# Sequence Variants of a Nanobody Against an Actinomycete 5'-Nucleotidase

## The starting design and its pose

The target was a 5'-nucleotidase from Actinomycetes, a member of a class of enzymes that remove phosphate from nucleotides. The binder was a nanobody of 121 residues. Every structure and every binding outcome described here was computed; none was measured, and whether any of these designs binds in reality is unknown.

Target sequence: MMRGRSIIGLDLDGVVADYTAAMRSFVAEYKSVETESLPEPVTYNLVKAGWGIDSGEEFLRIHSKAVASGLYANMPVMSGASEALRQLSDMGAHIRIVTHRLIMGGSHKRIVSDTATWLDQNEIPYMSLCFTGLKDSVGAHVYIEDSPDNISALRLSGTDVIVFDQPYNRAISGPRLMSWADGVPVISEFLEKNGQYLS

Starting nanobody sequence: QVQLVESGGGLVQAGGSLRLSCAASGFIFSDHKMWWYRQAPGKEREWVAAINKSGSSTWYADSVKGRFTISRDNAKNTVYLQMNSLKPEDTAVYYCNVIIFDSSNWLRMYWGQGTQVTVSA

Residues were numbered sequentially along each chain. In the starting pose, the nanobody sat on a surface built mainly from target helices, with nearby loops at its edge. Binder Lys33, in CDR1, lay against target Glu189 and formed a salt bridge with Glu192. Trp35, also in CDR1, contacted Val184 and Pro185 and hydrogen-bonded to Glu189. CDR3 supplied much of the remaining contact: Ile99 met Pro185 and Glu189, Phe101 met Glu189, Phe190 and Lys193, Trp106 met Ser173, Leu107 met Val186, and Met109 met Asp182 and Val186. From CDR2, Trp59 reached Met91. Framework residues contributed too, with Tyr37 hydrogen-bonded to Asp182 and Trp47 resting against Gln87 and Val184.

Each step below introduced one or more substitutions into the parent sequence, meaning the best design up to that point. Substitutions were carried forward only when the prediction favored them.

## 1. F101Y and L107F

The variant carrying F101Y and L107F was predicted to lose affinity for the target, by a large margin, and the parent sequence was retained. Both positions lie in CDR3. Phe101 had contacted target Glu189, Phe190 and Lys193, while Leu107 had contacted Val186. No reliable placement was obtained for either new side chain, so their replacement contacts are unknown. One possible reason is that the hydroxyl of Tyr101 was poorly accommodated where a purely apolar ring had been, although the added bulk of Phe107 could equally have been responsible.

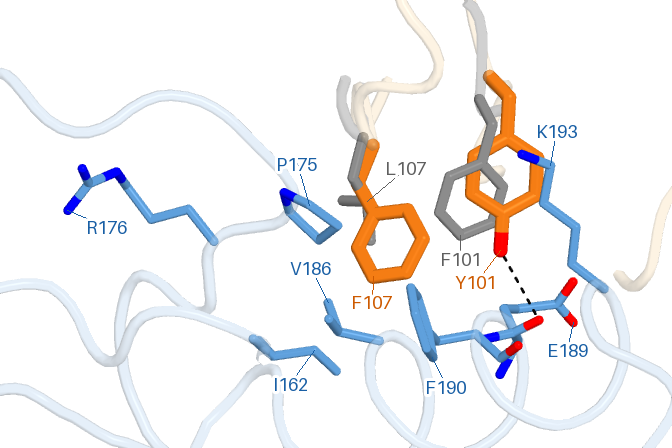
Close-up of F101Y and L107F, with the old side chains in gray, the new ones in orange and target residues, including Glu189, Phe190, Lys193 and Val186, in blue. Only one of the repeated predictions is pictured each time, with dashes for its possible hydrogen bonds; a bond that most other predictions lack is treated as absent in the text.

## 2. N105T and M109K

For the binder carrying N105T and M109K, association with the target was predicted to be disfavored relative to the parent sequence, which therefore stood. Asn105 had made only marginal contact with target Gly174, Pro175 and Phe190. Met109 had been more engaged, lying against Asp182 and Val186. The model did not settle on a dependable pose for the variant. Lys109 might have been drawn to the acidic Asp182, but it also placed a charge beside apolar Val186, which perhaps cost more than it returned. The share owed to N105T could not be separated.

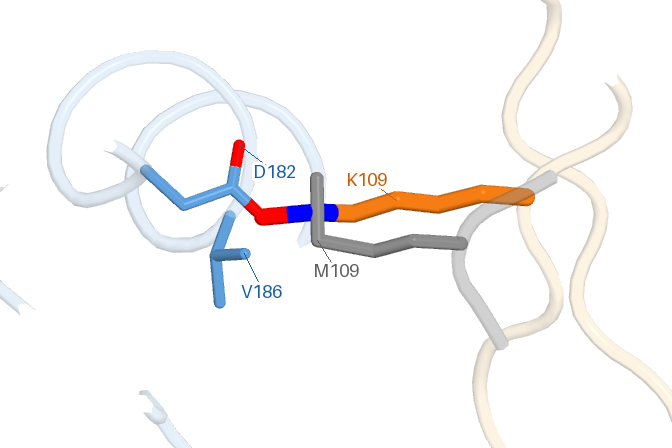
Close-up of M109K, with target residues Asp182 and Val186.

## 3. I99V and N105Y

I99V together with N105Y was flagged as probably far looser than the parent sequence, and neither substitution was kept. Ile99, in CDR3, had rested against target Pro185 and Glu189; Asn105 had lain at the margin of Gly174, Pro175 and Phe190. Valine is apolar like isoleucine but one carbon shorter, so some contact with Pro185 may have been lost. Tyr105 was a much larger change, from a small amide to a bulky aromatic ring. The pose was too uncertain to show which substitution mattered more.

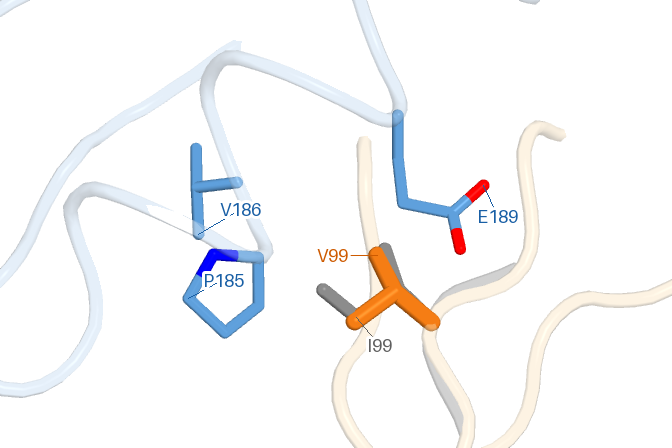
Close-up of I99V laid onto the earlier design's pose, with target residues Pro185, Val186 and Glu189.

## 4. I99R and L107I

The pair I99R and L107I was a predicted loss for binding, and a large one, so the parent sequence remained unchanged. Arg99 replaced an apolar side chain that had contacted target Pro185 and Glu189. Its positive charge could in principle have suited Glu189, yet it would also have had to sit beside Pro185, and burying a charge there was probably unfavorable. L107I was the gentler change, altering only the shape of an apolar residue near Val186. With no trustworthy interface for the variant, this reading remains an inference.

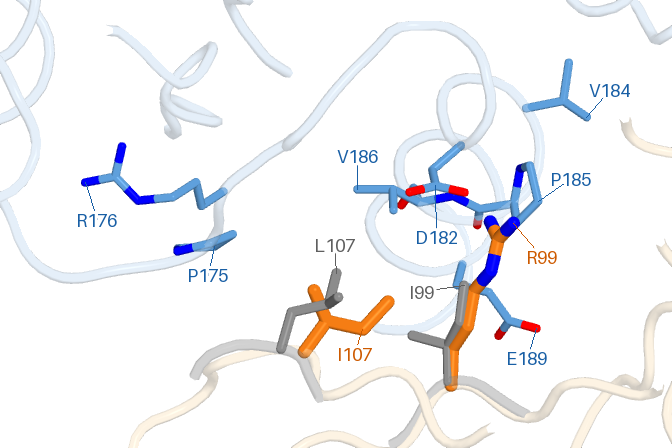
Close-up of I99R and L107I laid onto the earlier design's pose, with target residues including Pro185, Val186 and Glu189.

## 5. N105T and W106L

Once N105T and W106L were made, the binder was expected to grip the target more loosely than the parent sequence did, and both were dropped. Trp106, near the tip of CDR3, had lain against target Ser173, while neighboring Asn105 had only grazed Gly174, Pro175 and Phe190. Leucine is smaller than tryptophan and offers nothing polar to Ser173, which may have weakened this edge of the interface. Because the new contacts could not be modelled with confidence, the effects of the two substitutions stayed entangled.

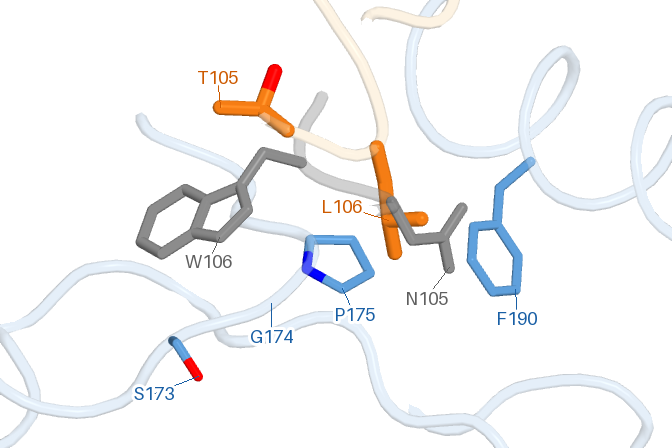
Close-up of W106L and N105T, with target residues Ser173, Gly174, Pro175 and Phe190.

## 6. N105Q and L107Y

The variant carrying N105Q and L107Y was predicted to lose affinity for the target, and the parent sequence was kept. Gln105 preserved the amide of asparagine on a longer side chain, whereas Tyr107 exchanged a compact apolar residue for a larger ring bearing a hydroxyl. Leu107 had contacted target Val186, an apolar partner with no use for that hydroxyl. The larger, more polar side chain at 107 is a plausible source of the loss, but the uncertain pose left the contribution of N105Q open.

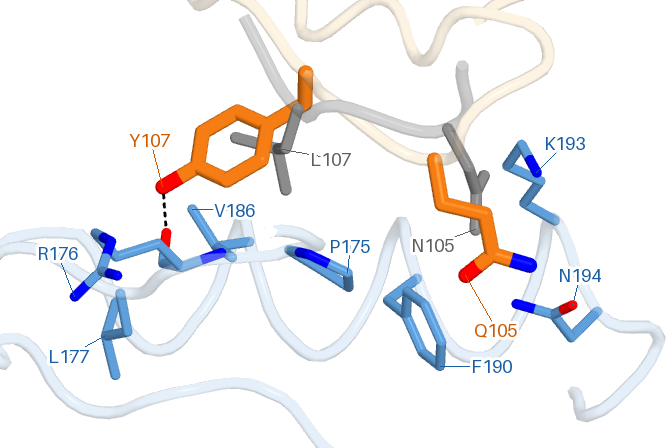
Close-up of L107Y and N105Q, with target residues including Pro175, Arg176, Val186, Phe190 and Lys193.

## 7. K33R, W35Y, I99L and L107V

For the binder carrying K33R, W35Y, I99L and L107V, association with the target was predicted to be strongly disfavored relative to the parent sequence, and none of the four was adopted. K33R retained the positive charge that had faced target Glu189 and Glu192. I99L and L107V retained apolar character near Pro185 and Val186. W35Y shortened a large aromatic residue that had contacted Val184 and Pro185 and hydrogen-bonded to Glu189. The lost aromatic surface at 35 may have contributed, but four simultaneous changes and an unresolved interface prevented any firm assignment.

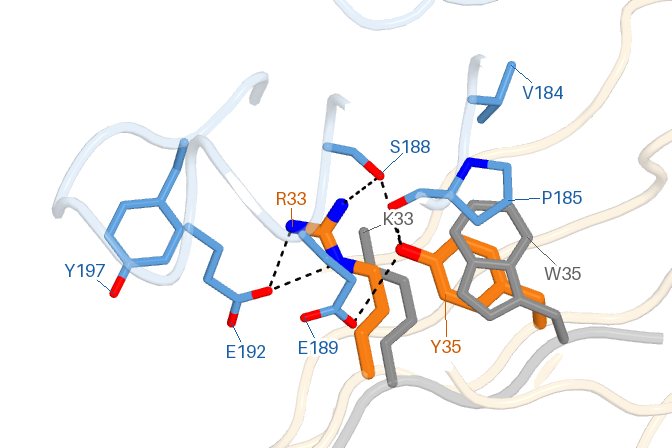
Close-up of K33R and W35Y, with target residues including Val184, Pro185, Glu189 and Glu192.

## 8. F101L and W106K

F101L with W106K was flagged as probably looser than the parent sequence, which was left as it stood. Phe101 had contacted target Glu189, Phe190 and Lys193, and Trp106 had contacted Ser173. Leucine kept position 101 apolar but removed the aromatic ring, while Lys106 brought a positive charge into a region that already contained target Lys193. Reduced contact with Phe190 may have played a part. As the variant had no well-defined pose, neither substitution could be singled out.

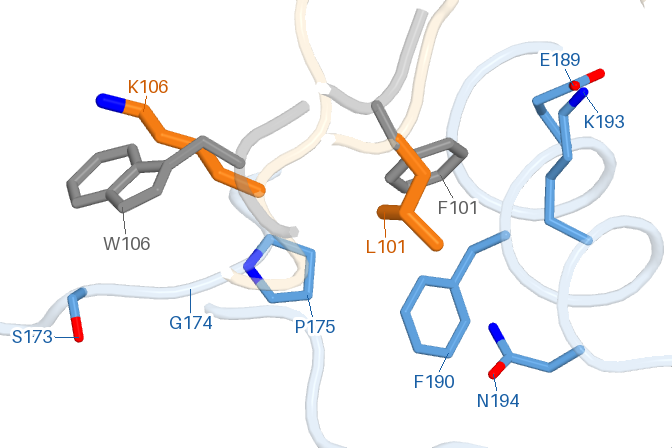
Close-up of F101L and W106K, with target residues including Ser173, Gly174, Glu189, Phe190 and Lys193.

## 9. K33E and F101Y

K33E combined with F101Y was a predicted loss for binding, again a large one, and the parent sequence persisted. Lys33 had formed a salt bridge with target Glu192 and lain against Glu189. Glu33 reversed that charge, setting an acid opposite two acids, so electrostatic repulsion was the likeliest explanation. F101Y added a hydroxyl to the ring near Glu189, Phe190 and Lys193 and may also have contributed. The interface was not modelled reliably enough to divide the loss between them.

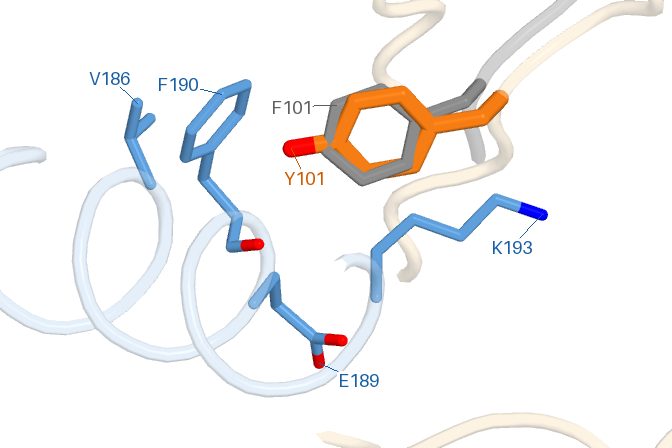
Close-up of F101Y laid onto the earlier design's pose, with target residues Val186, Glu189, Phe190 and Lys193.

## 10. W106E

Once W106E was made, the binder was expected to grip the target more tightly than the parent sequence did, and the substitution was carried forward. Trp106 had contacted target Ser173. Glu106 instead lay against Gly174, and its side chain hydrogen-bonded to the backbone of that residue. Since this was the only change, the predicted gain belonged to it. The likely reason is that a polar, acidic side chain could satisfy the exposed backbone of the loop in a way that tryptophan had not.

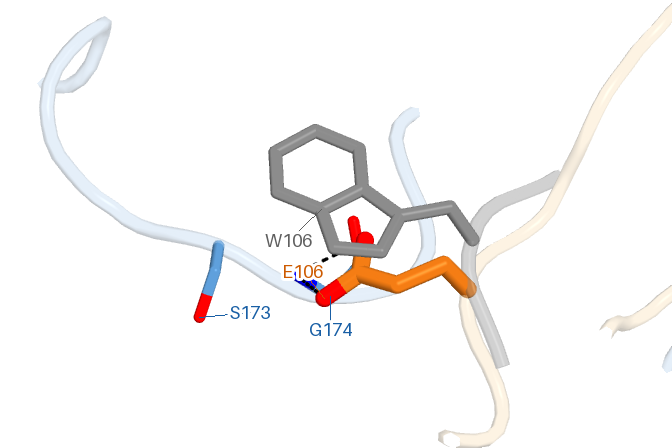
Close-up of W106E, with target residues Ser173 and Gly174.

## 11. I100E and S103E

The variant carrying I100E and S103E was predicted to gain affinity for the target, and both substitutions joined W106E in the parent sequence. Neither position, before or after the change, held a steady contact with the target. The differences appeared elsewhere: binder Phe101 and Asn105 now both reached target Pro175, while Trp47 lost a hydrogen bond to Gln87. The new Pro175 contacts were consistent with a better-seated CDR3, but the contacts did not show how the two glutamates would have produced them, or which one mattered.

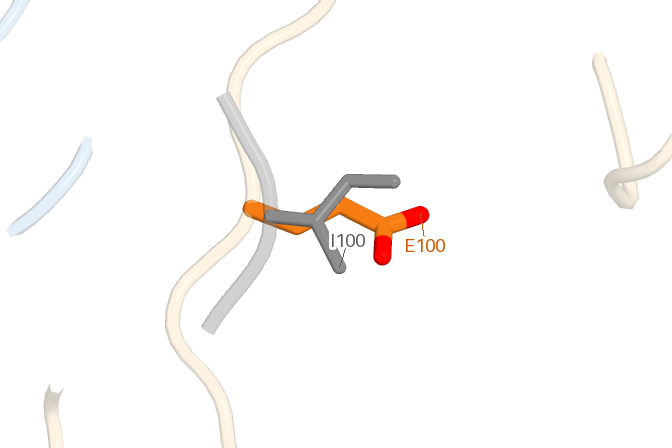
Close-up of I100E, with no target residue close enough to be drawn.

## 12. F101G, D102E, E106R and L107I

For the binder carrying F101G, D102E, E106R and L107I, association with the target was predicted to be strongly disfavored relative to the parent sequence, and all four were discarded. F101G removed the entire side chain that had met target Pro175, Glu189, Phe190 and Lys193. E106R replaced the acid that had hydrogen-bonded to the backbone of Gly174 with a base. D102E and L107I were conservative by comparison. Loss of the aromatic ring at 101 was a probable contributor, though no confident interface emerged to test this.

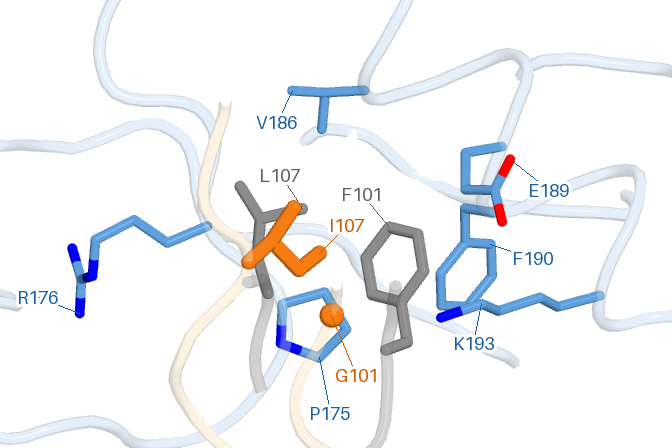
Close-up of F101G and L107I, with target residues including Pro175, Val186, Glu189, Phe190 and Lys193.

## 13. N105D

N105D was flagged as probably looser than the parent sequence, and asparagine was retained. Asn105 had contacted target Pro175 and hydrogen-bonded to Lys193. Asp105 kept the Pro175 contact, added one with Phe190, and replaced the hydrogen bond with a salt bridge to Lys193. On contacts alone this looked like an improvement, so they did not explain the predicted loss. The step showed that an added salt bridge need not translate into stronger predicted binding.

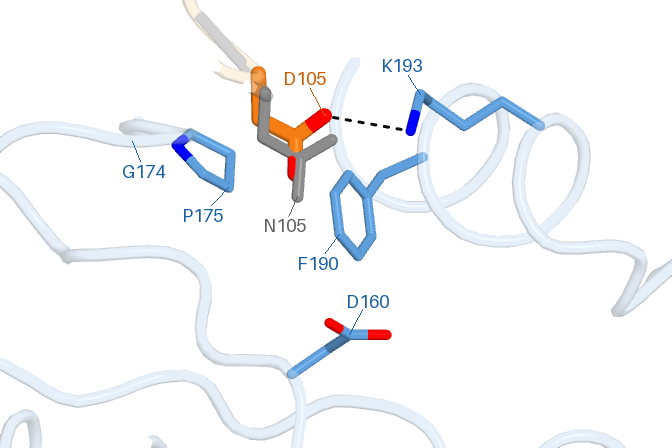
Close-up of N105D, with target residues Asp160, Gly174, Pro175, Phe190 and Lys193.

## 14. H32Y, K33R, W59L and R108I

The set H32Y, K33R, W59L and R108I was a predicted gain for binding, and all four substitutions entered the parent sequence. At position 33, arginine kept the contact with target Glu189 and formed salt bridges with both Glu189 and Glu192, where lysine had paired only with Glu192. Leu59 still touched Met91 but gave up the hydrogen bond that Trp59 had made to Ser199. Positions 32 and 108 had no steady target contact in either version, and Met109 lost its contact with Asp182. The extra salt bridge was a reasonable explanation, but the four effects were not isolated.

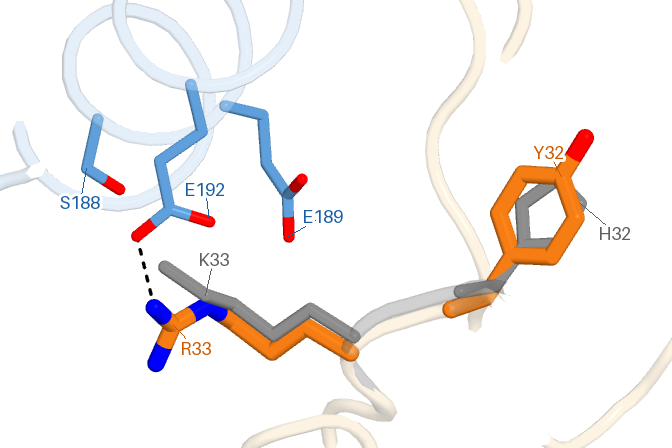
Close-up of K33R and H32Y, with target residues Ser188, Glu189 and Glu192.

## 15. L107F

Once L107F was made, the binder was expected to grip the target far more loosely than the parent sequence did, and leucine was restored. Leu107 had by then only skimmed target Arg176 and Val186. Phe107 contacted both more fully, yet Phe101 lost its contact with Pro175. The bulkier ring may have gained local surface at the expense of its neighbor's fit. As a single substitution, this step tied the predicted loss directly to phenylalanine at 107.

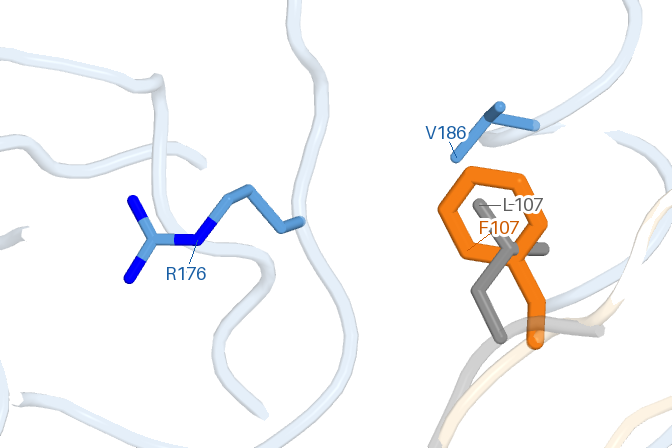
Close-up of L107F, with target residues Arg176 and Val186.

## 16. W35Y and F101D

The variant carrying W35Y and F101D was predicted to lose affinity for the target by a wide margin, and it was not taken further. Trp35 had contacted Val184, Pro185 and Glu189 and hydrogen-bonded to Glu189. Phe101 had spanned Pro175, Glu189, Phe190 and Lys193. Asp101 replaced an apolar ring with a negative charge close to target Glu189, a probable source of repulsion even with Lys193 nearby. W35Y also reduced aromatic surface, and the poorly defined pose left the two effects unresolved.

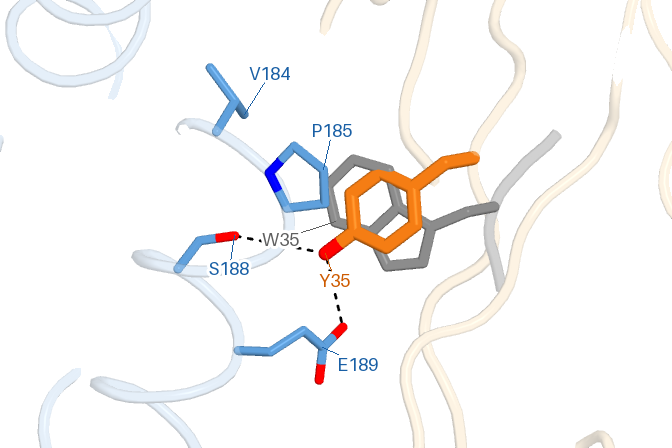
Close-up of W35Y, with target residues Val184, Pro185, Ser188 and Glu189.

## 17. R33K, I99Y, F101W and E106S

For the binder carrying R33K, I99Y, F101W and E106S, association with the target was predicted to be strongly disfavored relative to the parent sequence, which was left intact. Here the interface was resolved. Tyr99 and Trp101 touched the same target residues as their predecessors. Lys33, however, kept only the salt bridge with Glu192, and Ser106 merely brushed Gly174, without the earlier hydrogen bond or the contact with Ser173. Trp47 also lost contact with Gln87. The weakened polar interactions at 33 and 106 probably contributed, although the larger rings at 99 and 101 could not be excluded.

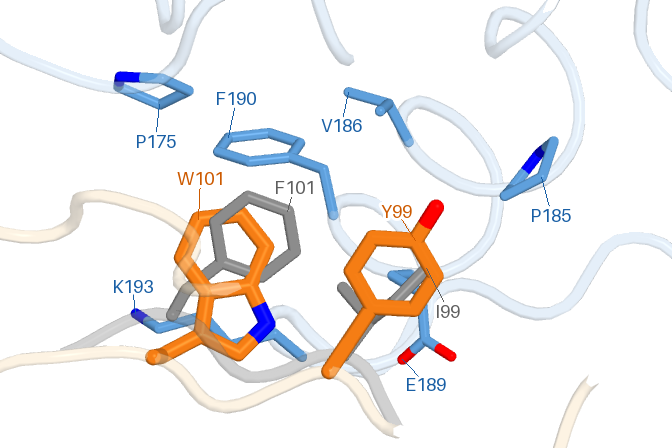
Close-up of F101W and I99Y, with target residues including Pro175, Pro185, Glu189, Phe190 and Lys193.

## The final design

The best design overall was the parent sequence established at step 14. It differed from the starting nanobody by H32Y, K33R, W59L, I100E, S103E, W106E and R108I, and its predicted improvement over that start was large.

Final nanobody sequence: QVQLVESGGGLVQAGGSLRLSCAASGFIFSDYRMWWYRQAPGKEREWVAAINKSGSSTLYADSVKGRFTISRDNAKNTVYLQMNSLKPEDTAVYYCNVIEFDESNELIMYWGQGTQVTVSA

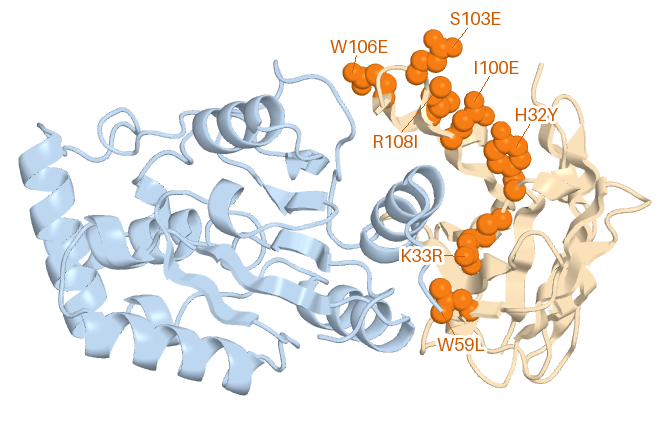
The whole final complex, with the target in pale blue, the binder in pale orange and the side chains that differ from the start as orange spheres.

## What this target wants from a binder

The predictions favored a positive charge at binder position 33, facing target Glu189 and Glu192. Arginine engaged both acids, although its advantage over lysine was never isolated; the acidic replacement belonged to a pair with a large predicted loss. Trp35 was best left alone, since both sets containing tyrosine there fared far worse, though never as a single change.

In CDR3, the predictions favored isoleucine at 99 against Pro185 and phenylalanine at 101 across Pro175, Glu189, Phe190 and Lys193. Every set that altered either residue lost, whether the replacement was smaller, larger, polar or charged, but always in company. Asparagine suited 105: aspartate alone was predicted to be worse despite its salt bridge with Lys193. Glutamate suited 106, where its side chain could hydrogen-bond to the backbone of Gly174, and this gain was isolated. Leucine suited 107, where phenylalanine alone brought a large predicted loss.

Leucine at 59 was compatible with improvement, as were glutamates at 100 and 103, but their individual effects remain unknown. One untested concern is binder Asp62, which lies close to target Glu83 with the same charge. Overall, the predictions favor a basic CDR1 contact, a closely fitted apolar core and an acidic residue at the Gly174 loop, and they advise against adding bulk at 107 or judging a substitution by its contacts alone.